# A nanobody against a Metanogen output domain-containing protein

The nanobody covers a mostly helical surface of a bacterial Metanogen output domain-containing protein, where aromatic side chains lie among polar and acidic ones. All structures and outcomes here come from computational prediction, and none has been measured.

Target sequence: MATEEKKKENLLEMLSYTVFGLAQGMWELFGDSSFATSTTIGDMMVARAEKAAGLEVQGETPDEILTEIVRLSVDELGLMEDGKAVFTGDHITIECDHCKGCTMCNGLQSHGVQPFYCSMFCMASSALREGTGHKNRFLSRKYDEGTKTCTIEIQTMQ

Starting nanobody: QVQLQESGGGLVQAGSSLRLACAATGSISSFDSMGWYRQAPGKQRGMVAIITGNGFTTYADSVKGRFTISRDNAKNTVYLQMNSLKPEDTATYYCHATNFDFKGIDIDEENYWGQGTQVTVSS

The two are predicted to dock like this:
């Protein structure tokens, strides 16, 4: 009989397989249309982050909103060790340092699954839509194994 | 111990076809995913095509409609049929295979790479 600690570890791993399988299955069924679910995923994640911090995400500009999302991800959730978001025209670049979600994203990408489920993309998309009304399109995700950094590029659409 | 061995590369003229094969040998009975990546001098290695164990395929935009990936699960072999080859397809082509597991929330992915086969397309 497994110990209680081993049972908890086994359950966490089963949930990880469940998330991986759902993401893979959704991509296989819907392809690019899977990105339609990113805002819903983001809404749930932002709500969790707000509950952890005891506040609602605020900001009048996209930059203010995303700075707060990054801060919550680092300071309240521990999702990543550091991060930043940069705006250039209608493009947004989010840099994530040692993000806990990257191993899942890397594994799914090695299976051909585009990262519609990426925590930072989903949270950013959700918060921007709520705060500005703008829709956002995923452009790319790149991971640098040497620095353990992930770069996500998003296009803001009016 | 797992080894991936590519074959089928070569020098061809633009418009020609090639078929790459990659056979896996060793103590692994199956892979979660197999695929082909390519790297031209001075460029980063990039995905060309991926096929999962259940047969779903993903292609880079630059090769869609020209390249076809297929898999023989019984032989642990992946193939890349390359039609209408262009000089831009010139690269070293690497076979890739993965298995994964989880340790908590972290994926522990075993990645296997072949040594590469050269494809050169002259104009």
């Amino acid at each position: 009989m497994a110990t209680e600690e081993k049972k908890k570890e086994n359950l966490l791993e089963m949930l990880s397989y469940t998330v991986f399988g759902l993401a893979q299955g959704m991509w296989e069924l819907f392809g690019d249309s899977s990105f339609a679910t990113s805002t819903t995923i983001g809404d749930m994640m932002v709500a969790r982050a707000e509950k952890a911090a005891g506040l609602e995400v605020q900001g009048e500009t996209p930059d203010e909103i995303l700075t707060e999302i990054v801060r919550l991800s680092v300071d309240e959730l521990g999702l990543m060790e550091d991060g930043k978001a940069v705006f250039t025209g209608d493009h947004i670049t989010i840099e994530c340092d040692h993000c806990k979600g990257c191993t899942m994203c890397n594994g799914l990408q090695s299976h051909g699954v585009q990262p519609f489920y990426c925590s930072m993309f989903c949270m950013a998309s959700s918060a921007l839509r709520e705060g500005t009304g703008h829709k956002n399109r995923f452009l790319s995700r790149k991971y640098d194994e040497g620095t353990k950094t992930c770069t996500i590029e998003i296009q803001t659409m009016q | 111990q797992v080894q991936l061995q590519e074959s089928g590369g070569g020098l061809v003229q633009a418009g020609s076809s090639l078929r790459l094969a990659c056979a896996a040998t060793g103590s692994i009975s199956s892979f979660d995913s197999m695929g082909w990546y390519r790297q031209a001098p001075g460029k980063q290695r990039g995905m060309v095509a991926i096929i999962t164990g259940n047969g779903f395929t993903t292609y880079a935009d630059s090769v869609k409609g020209r390249f076809t990936i297929s898999r023989d699960n019984a032989k642990n072999t992946v193939y890349l049929q390359m039609n209408s080859l262009k000089p831009e397809d010139t690269a070293t082509y690497y076979c890739h295979a993965t298995n994964f597991d989880f340790k908590g929330i972290d994926i522990d992915e075993e990645n296997y790479w072949g040594q590469g086969t050269q494809v050169t397309v002259s104009s």

Numbering runs sequentially along each chain, without an antibody scheme. Of the binder's recognition loops, CDR3 lies across the target's Glu13 to Phe20 and Thr103 to Ser110, CDR2 reaches Glu28, and all three approach His111. Substitutions are always in the binder, and each variant is compared with its parent, the best design up to that point.

## CDR3 and the surroundings of target His111

With glycine in place of Asp101 and valine in place of Gly104, the nanobody is a far poorer predicted binder. In the parent, Asp101 hydrogen-bonds to target Tyr17, and the Gly104 backbone to target Glu13 and Ser16. The variant cannot be placed reliably. A branched side chain may crowd this close backbone approach, though either substitution could be responsible.

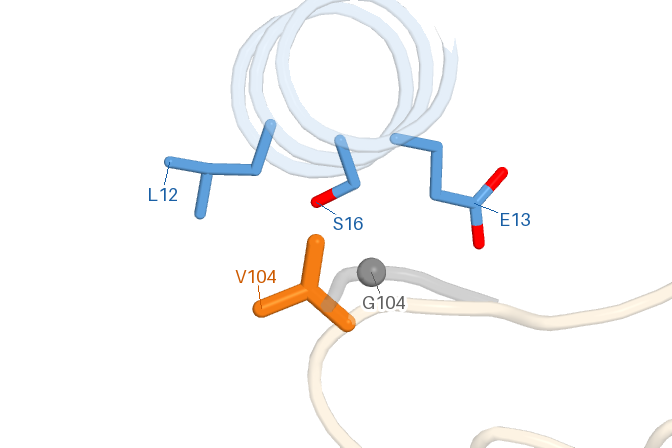
Valine in place of Gly104 near target Leu12, Glu13 and Ser16, with the old side chain gray, the new one orange and target residues blue. Dashes in these pictures mark polar contacts in a single prediction; a bond that most other predictions lack is treated as absent in the text.

Leucine in place of Thr52 is predicted to strengthen binding. Threonine only grazes target Gln24, Glu28 and His111, whereas leucine rests against Gln24 and His111. Its longer nonpolar side chain seems to fill a gap, outweighing losses that include binder Ser33's hydrogen bond to target Ser110. This variant becomes the parent.

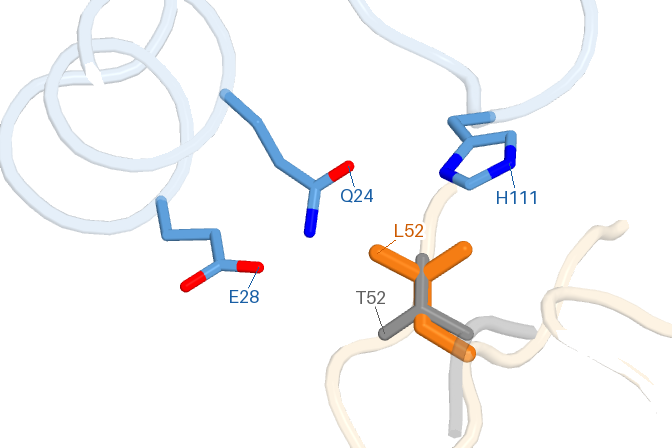
Leucine in place of Thr52, with target Gln24, Glu28 and His111.

Histidine in place of Thr98, together with leucine in place of Ile107, is predicted to stabilize the complex. Where threonine hardly reached the target, His98 lies against Ser110 and hydrogen-bonds to His111. Leu107 keeps isoleucine's contacts with target Phe20, Thr103 and Met104 and adds Gly107. Either improved fit could account for the gain, and both substitutions are kept.

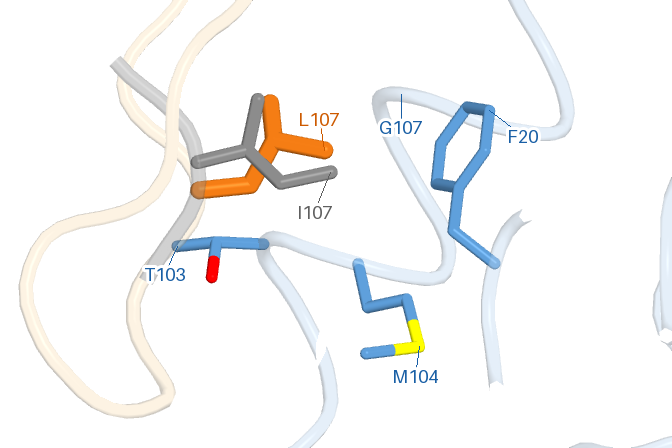
Leucine in place of Ile107, with target Phe20, Thr103, Met104 and Gly107.

A variant with tryptophan in place of Asp101 and histidine in place of Asn111 is a better predicted binder. Trp101 gives up the hydrogen bond to target Tyr17, but the backbone of binder Phe102 gains one. The binder's new His111, like the asparagine, only brushes target Ser110. These contacts do not clearly explain the gain, but they show that Asp101 is dispensable here. Both substitutions carry forward.

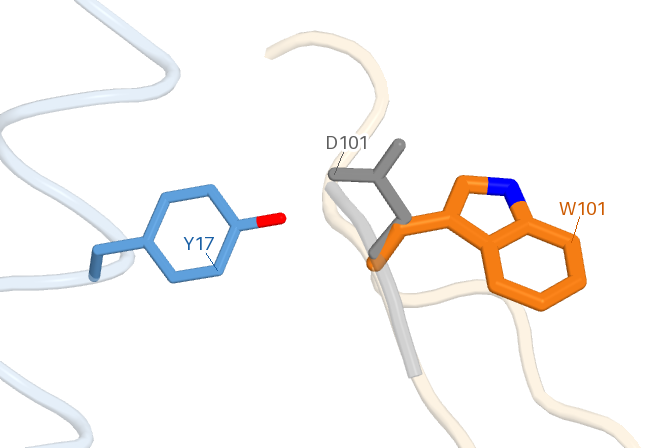
Tryptophan in place of Asp101 beside target Tyr17.

Isoleucine in place of Gly104 with leucine in place of Glu109 is predicted to weaken binding sharply. No dependable pose emerges. In the parent, Glu109 has little contact with the target, while Gly104 still bonds to target Glu13 and Ser16. As with valine, bulk at 104 is the likelier cause.

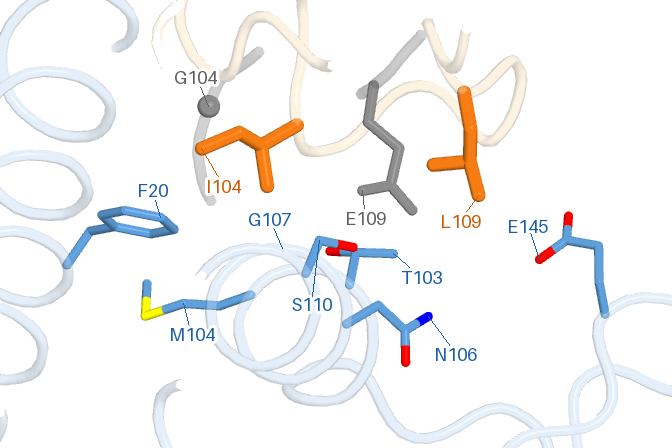
Isoleucine in place of Gly104 and leucine in place of Glu109, laid onto the parent's pose near target Phe20, Thr103, Met104 and Ser110.

## CDR2 and CDR1, from target Glu28 to His111

With serine in place of Asn54 and lysine in place of Asp108, the nanobody is predicted to bind more tightly. The shorter serine preserves the hydrogen bond to target Glu28, and binder Phe56 settles against target Trp27. Neither residue at 108 makes lasting contact, although the charge reversal might suit an acidic target. The pair enters the parent with its contributions unresolved.

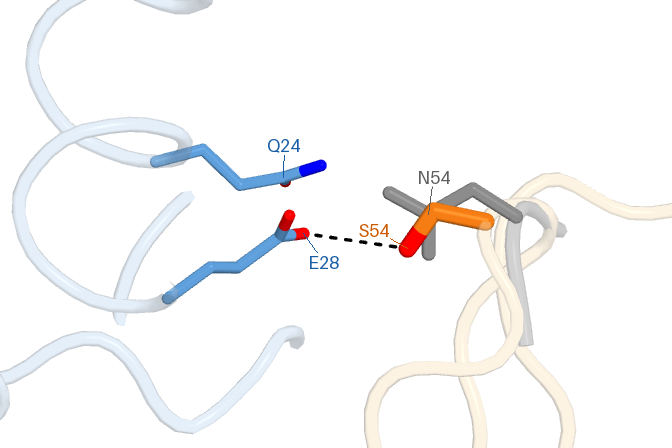
Serine in place of Asn54, with target Gln24 and Glu28.

Glycine in place of Phe56, combined with leucine in place of Glu109, is predicted to diminish binding. Glycine has no ring to cover target Trp27 and Glu28, which plausibly explains the loss. Leu109 remains peripheral, and its presence in a variant that does dock supports blaming Ile104 earlier.

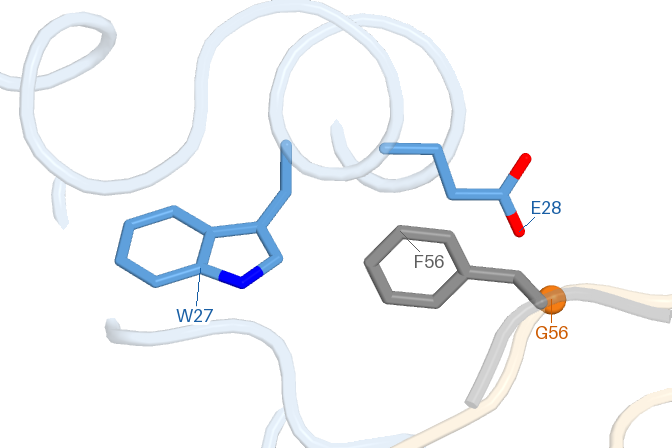
Glycine in place of Phe56, with target Trp27 and Glu28.

Tyrosine in place of Leu52 is predicted to destabilize the complex severely, leaving its arrangement uncertain. The space by target Gln24 and His111 that accommodates leucine may be too small for a rigid ring.

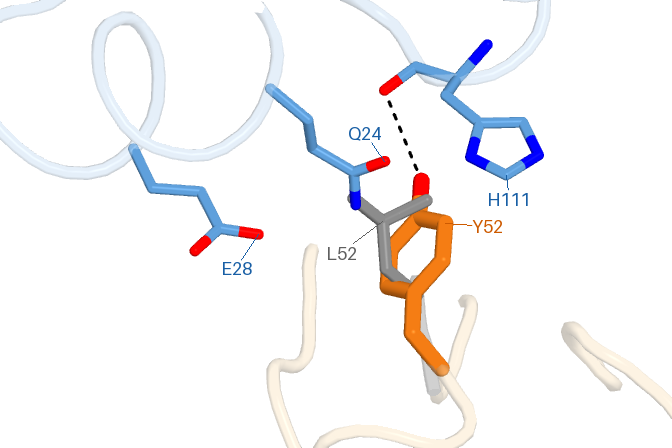
Tyrosine in place of Leu52, with target Gln24, Glu28 and His111.

Glutamine in place of Leu52 and tyrosine in place of Leu107 make a much poorer predicted binder. Polar Gln52 only skims the surface that leucine covered. Tyr107 gains a hydrogen bond to target His111 but no longer packs against Thr103 and Met104, and binder His98 loses its own bond to His111. Tyrosine may thus displace a useful partner, though its effect is not isolated.

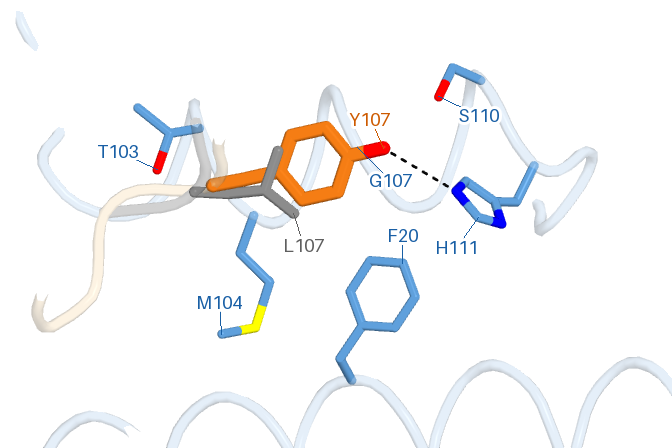
Tyrosine in place of Leu107, with target Phe20, Thr103, Met104, Gly107, Ser110 and His111.

Aspartate in place of Ser33 is predicted to weaken binding. It keeps serine's contact with target His111 and adds a hydrogen bond, but binder His98 comes away from target Ser110. The new bond apparently does not repay that loss and the cost of partly burying a charge.

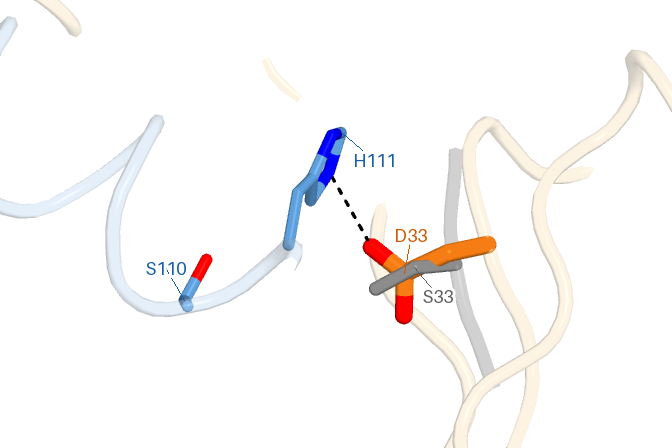
Aspartate in place of Ser33, with target Ser110 and His111.

## The patch around target Phe20

With asparagine in place of Ser54 and histidine in place of Phe102, the nanobody is predicted to bind far more weakly. The model finds no convincing placement. In the parent, Phe102 spans target Glu13, Ser16, Tyr17, Phe20 and Met104. Since Asn54 bonded to target Glu28 in earlier designs, suspicion falls on the smaller, more polar ring at 102.

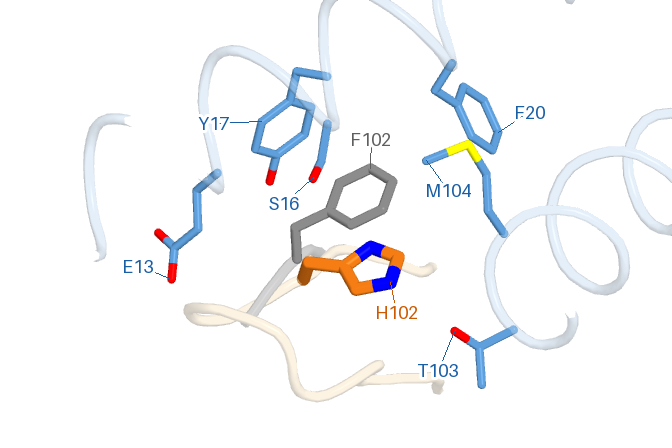
Histidine in place of Phe102, laid onto the parent's pose near target Glu13, Ser16, Tyr17, Phe20 and Met104.

Isoleucine in place of Phe102 plus lysine in place of Leu107 is predicted to diminish binding greatly. Again the pose is unresolved. Both original side chains cover target Phe20 and Met104, so removing a flat ring or introducing a charge could each spoil this hydrophobic patch.

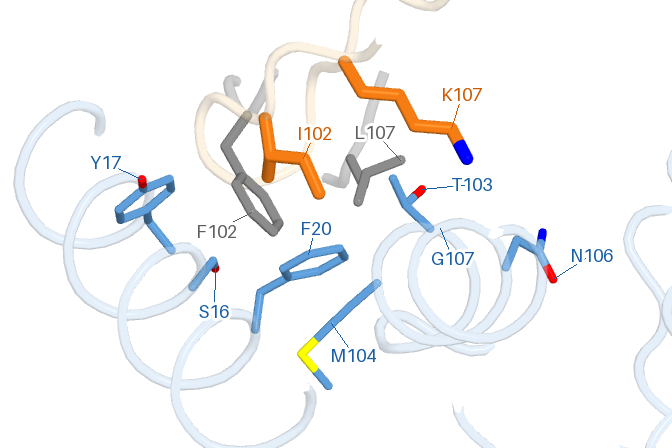
Isoleucine in place of Phe102 and lysine in place of Leu107, with target Ser16, Tyr17, Phe20 and Met104.

The variant with histidine in place of Leu52 and threonine in place of Leu107 is a far poorer predicted binder. It has no trustworthy pose. Both positions exchange a well-packed leucine for something more polar, probably weakening the hold on target His111, Phe20 or both.

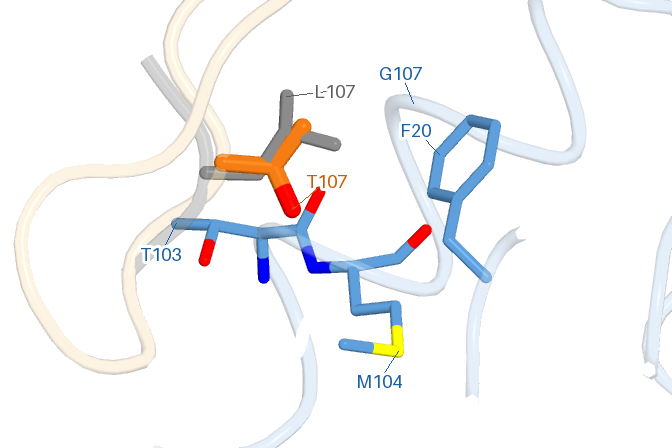
Threonine in place of Leu107, with target Phe20, Thr103, Met104 and Gly107.

Valine in place of Ile50 with tyrosine in place of Phe100 is predicted to destabilize the complex. Val50 still meets target His111, and Tyr100 still meets Tyr17, Phe20 and His111. However, binder Ser54 loses its bond to target Glu28, and Phe56 leaves Trp27. Even conservative changes may shift CDR2, though the contacts do not show how.

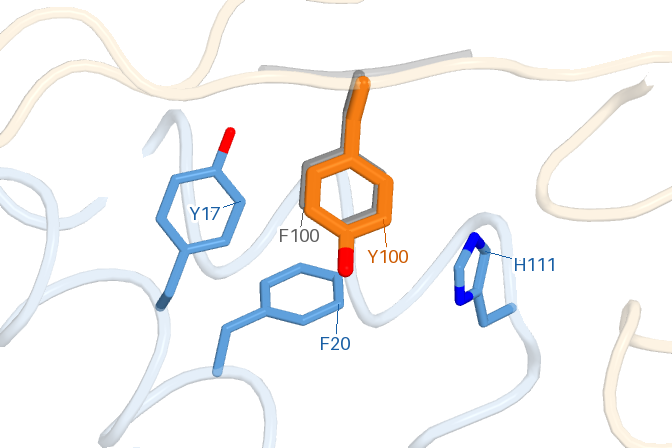
Tyrosine in place of Phe100, with target Tyr17, Phe20 and His111.

## The margins of the interface

With asparagine in place of Ser33 and phenylalanine in place of Glu109, the nanobody is predicted to bind more weakly. Phe109 gains packing against target Gly107, but Asn33 largely withdraws from target His111. Binder His98 parts from target Ser110, as it did with aspartate at 33, suggesting limited room there.

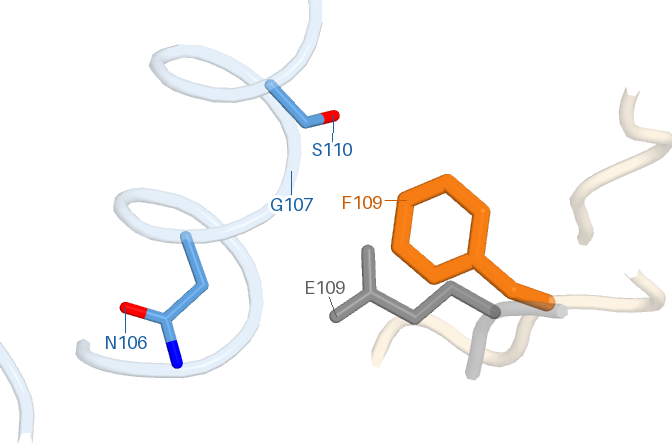
Phenylalanine in place of Glu109, with target Asn106, Gly107 and Ser110.

Leucine in place of both Ser54 and Thr58 is predicted to weaken binding markedly. Leu58 sits more closely against target Gly112 than threonine did. Leu54, however, has no side-chain donor for target Glu28, and binder Phe56 loses target Trp27. Detachment of this edge probably outweighs the added packing.

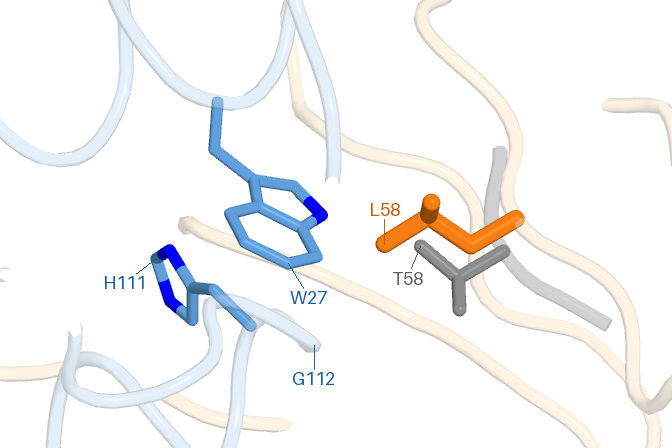
Leucine in place of Thr58, with target Trp27, His111 and Gly112.

Proline in place of Phe56 and asparagine in place of Ile105 yield a poorer predicted binder. Pro56 keeps contact with target Glu28 but not Trp27, and binder Ser54 loses its hydrogen bond, perhaps because proline constrains the loop. Asn105 moves closer to target Leu12, evidently without compensating.

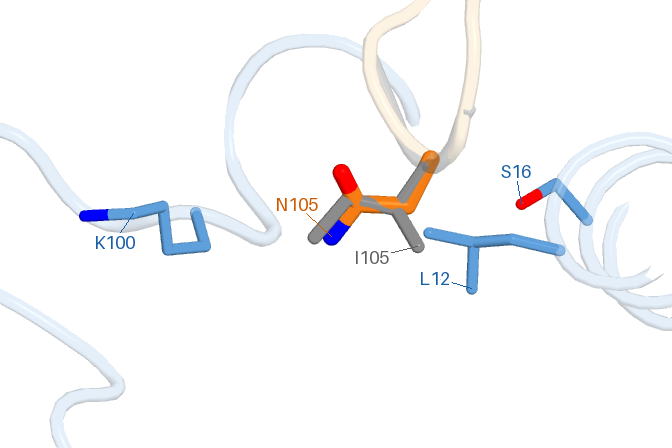
Asparagine in place of Ile105, with target Leu12, Ser16 and Lys100.

Glutamine in place of Phe100, along with valine in place of Ile105, is predicted to diminish binding. Gln100 forms hydrogen bonds to target Ser110, His111 and the Gly107 backbone, but abandons Tyr17. Val105 gains contact with target Leu12. The new polar bonds seem a poor trade for a ring among aromatic neighbors, though the substitutions are not separated.

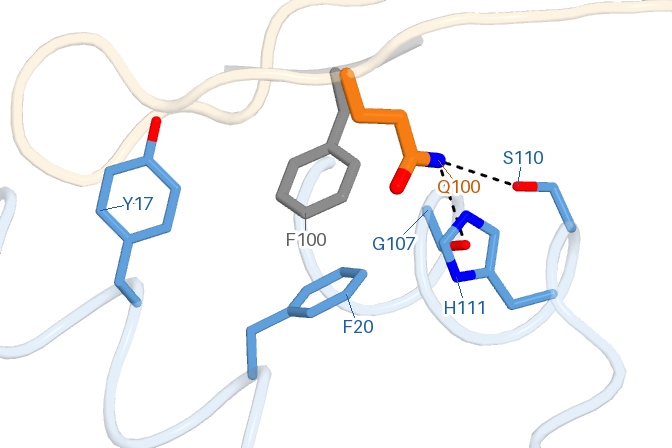
Glutamine in place of Phe100, with target Tyr17, Phe20, Gly107, Ser110 and His111.

## What the target wants from a binder

The best design overall carries Leu52, Ser54, His98, Trp101, Leu107, Lys108 and His111. It is a far better predicted binder than the starting nanobody, with an interface modelled at moderate confidence.

Final nanobody: QVQLQESGGGLVQAGSSLRLACAATGSISSFDSMGWYRQAPGKQRGMVAIILGSGFTTYADSVKGRFTISRDNAKNTVYLQMNSLKPEDTATYYCHAHNFWFKGIDLKEEHYWGQGTQVTVSS

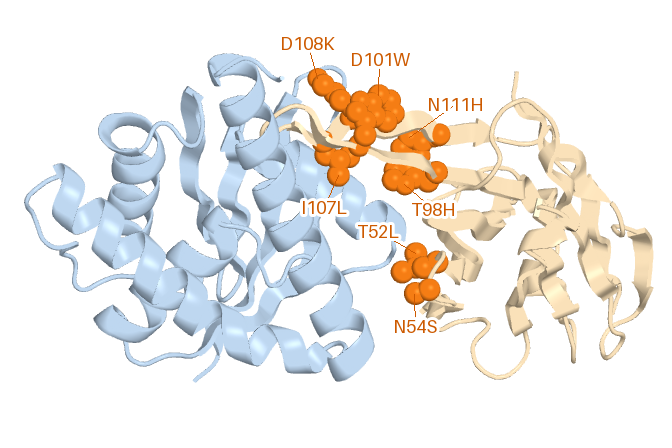
The final complex, with the target pale blue, the binder pale orange and side chains that differ from the start as orange spheres.

The predictions favor a nonpolar core over target Tyr17, Phe20 and Met104, built from binder Phe100, Phe102 and Leu107, with Gly104 letting the backbone bond to target Glu13 and Ser16. Around target His111, they favor a small Ser33, aliphatic Ile50 and Leu52, and a hydrogen-bonding His98. At target Trp27 and Glu28, they favor a small donor at binder position 54 and an aromatic ring at 56. Many of these preferences rest on paired substitutions, and only those at 33 and 52 are tested alone.

The predictions argue against bulk at binder position 104, rings or polar groups at 52, larger residues at 33, and polar or charged replacements in the core. In these models, an extra hydrogen bond seldom pays when it costs existing packing.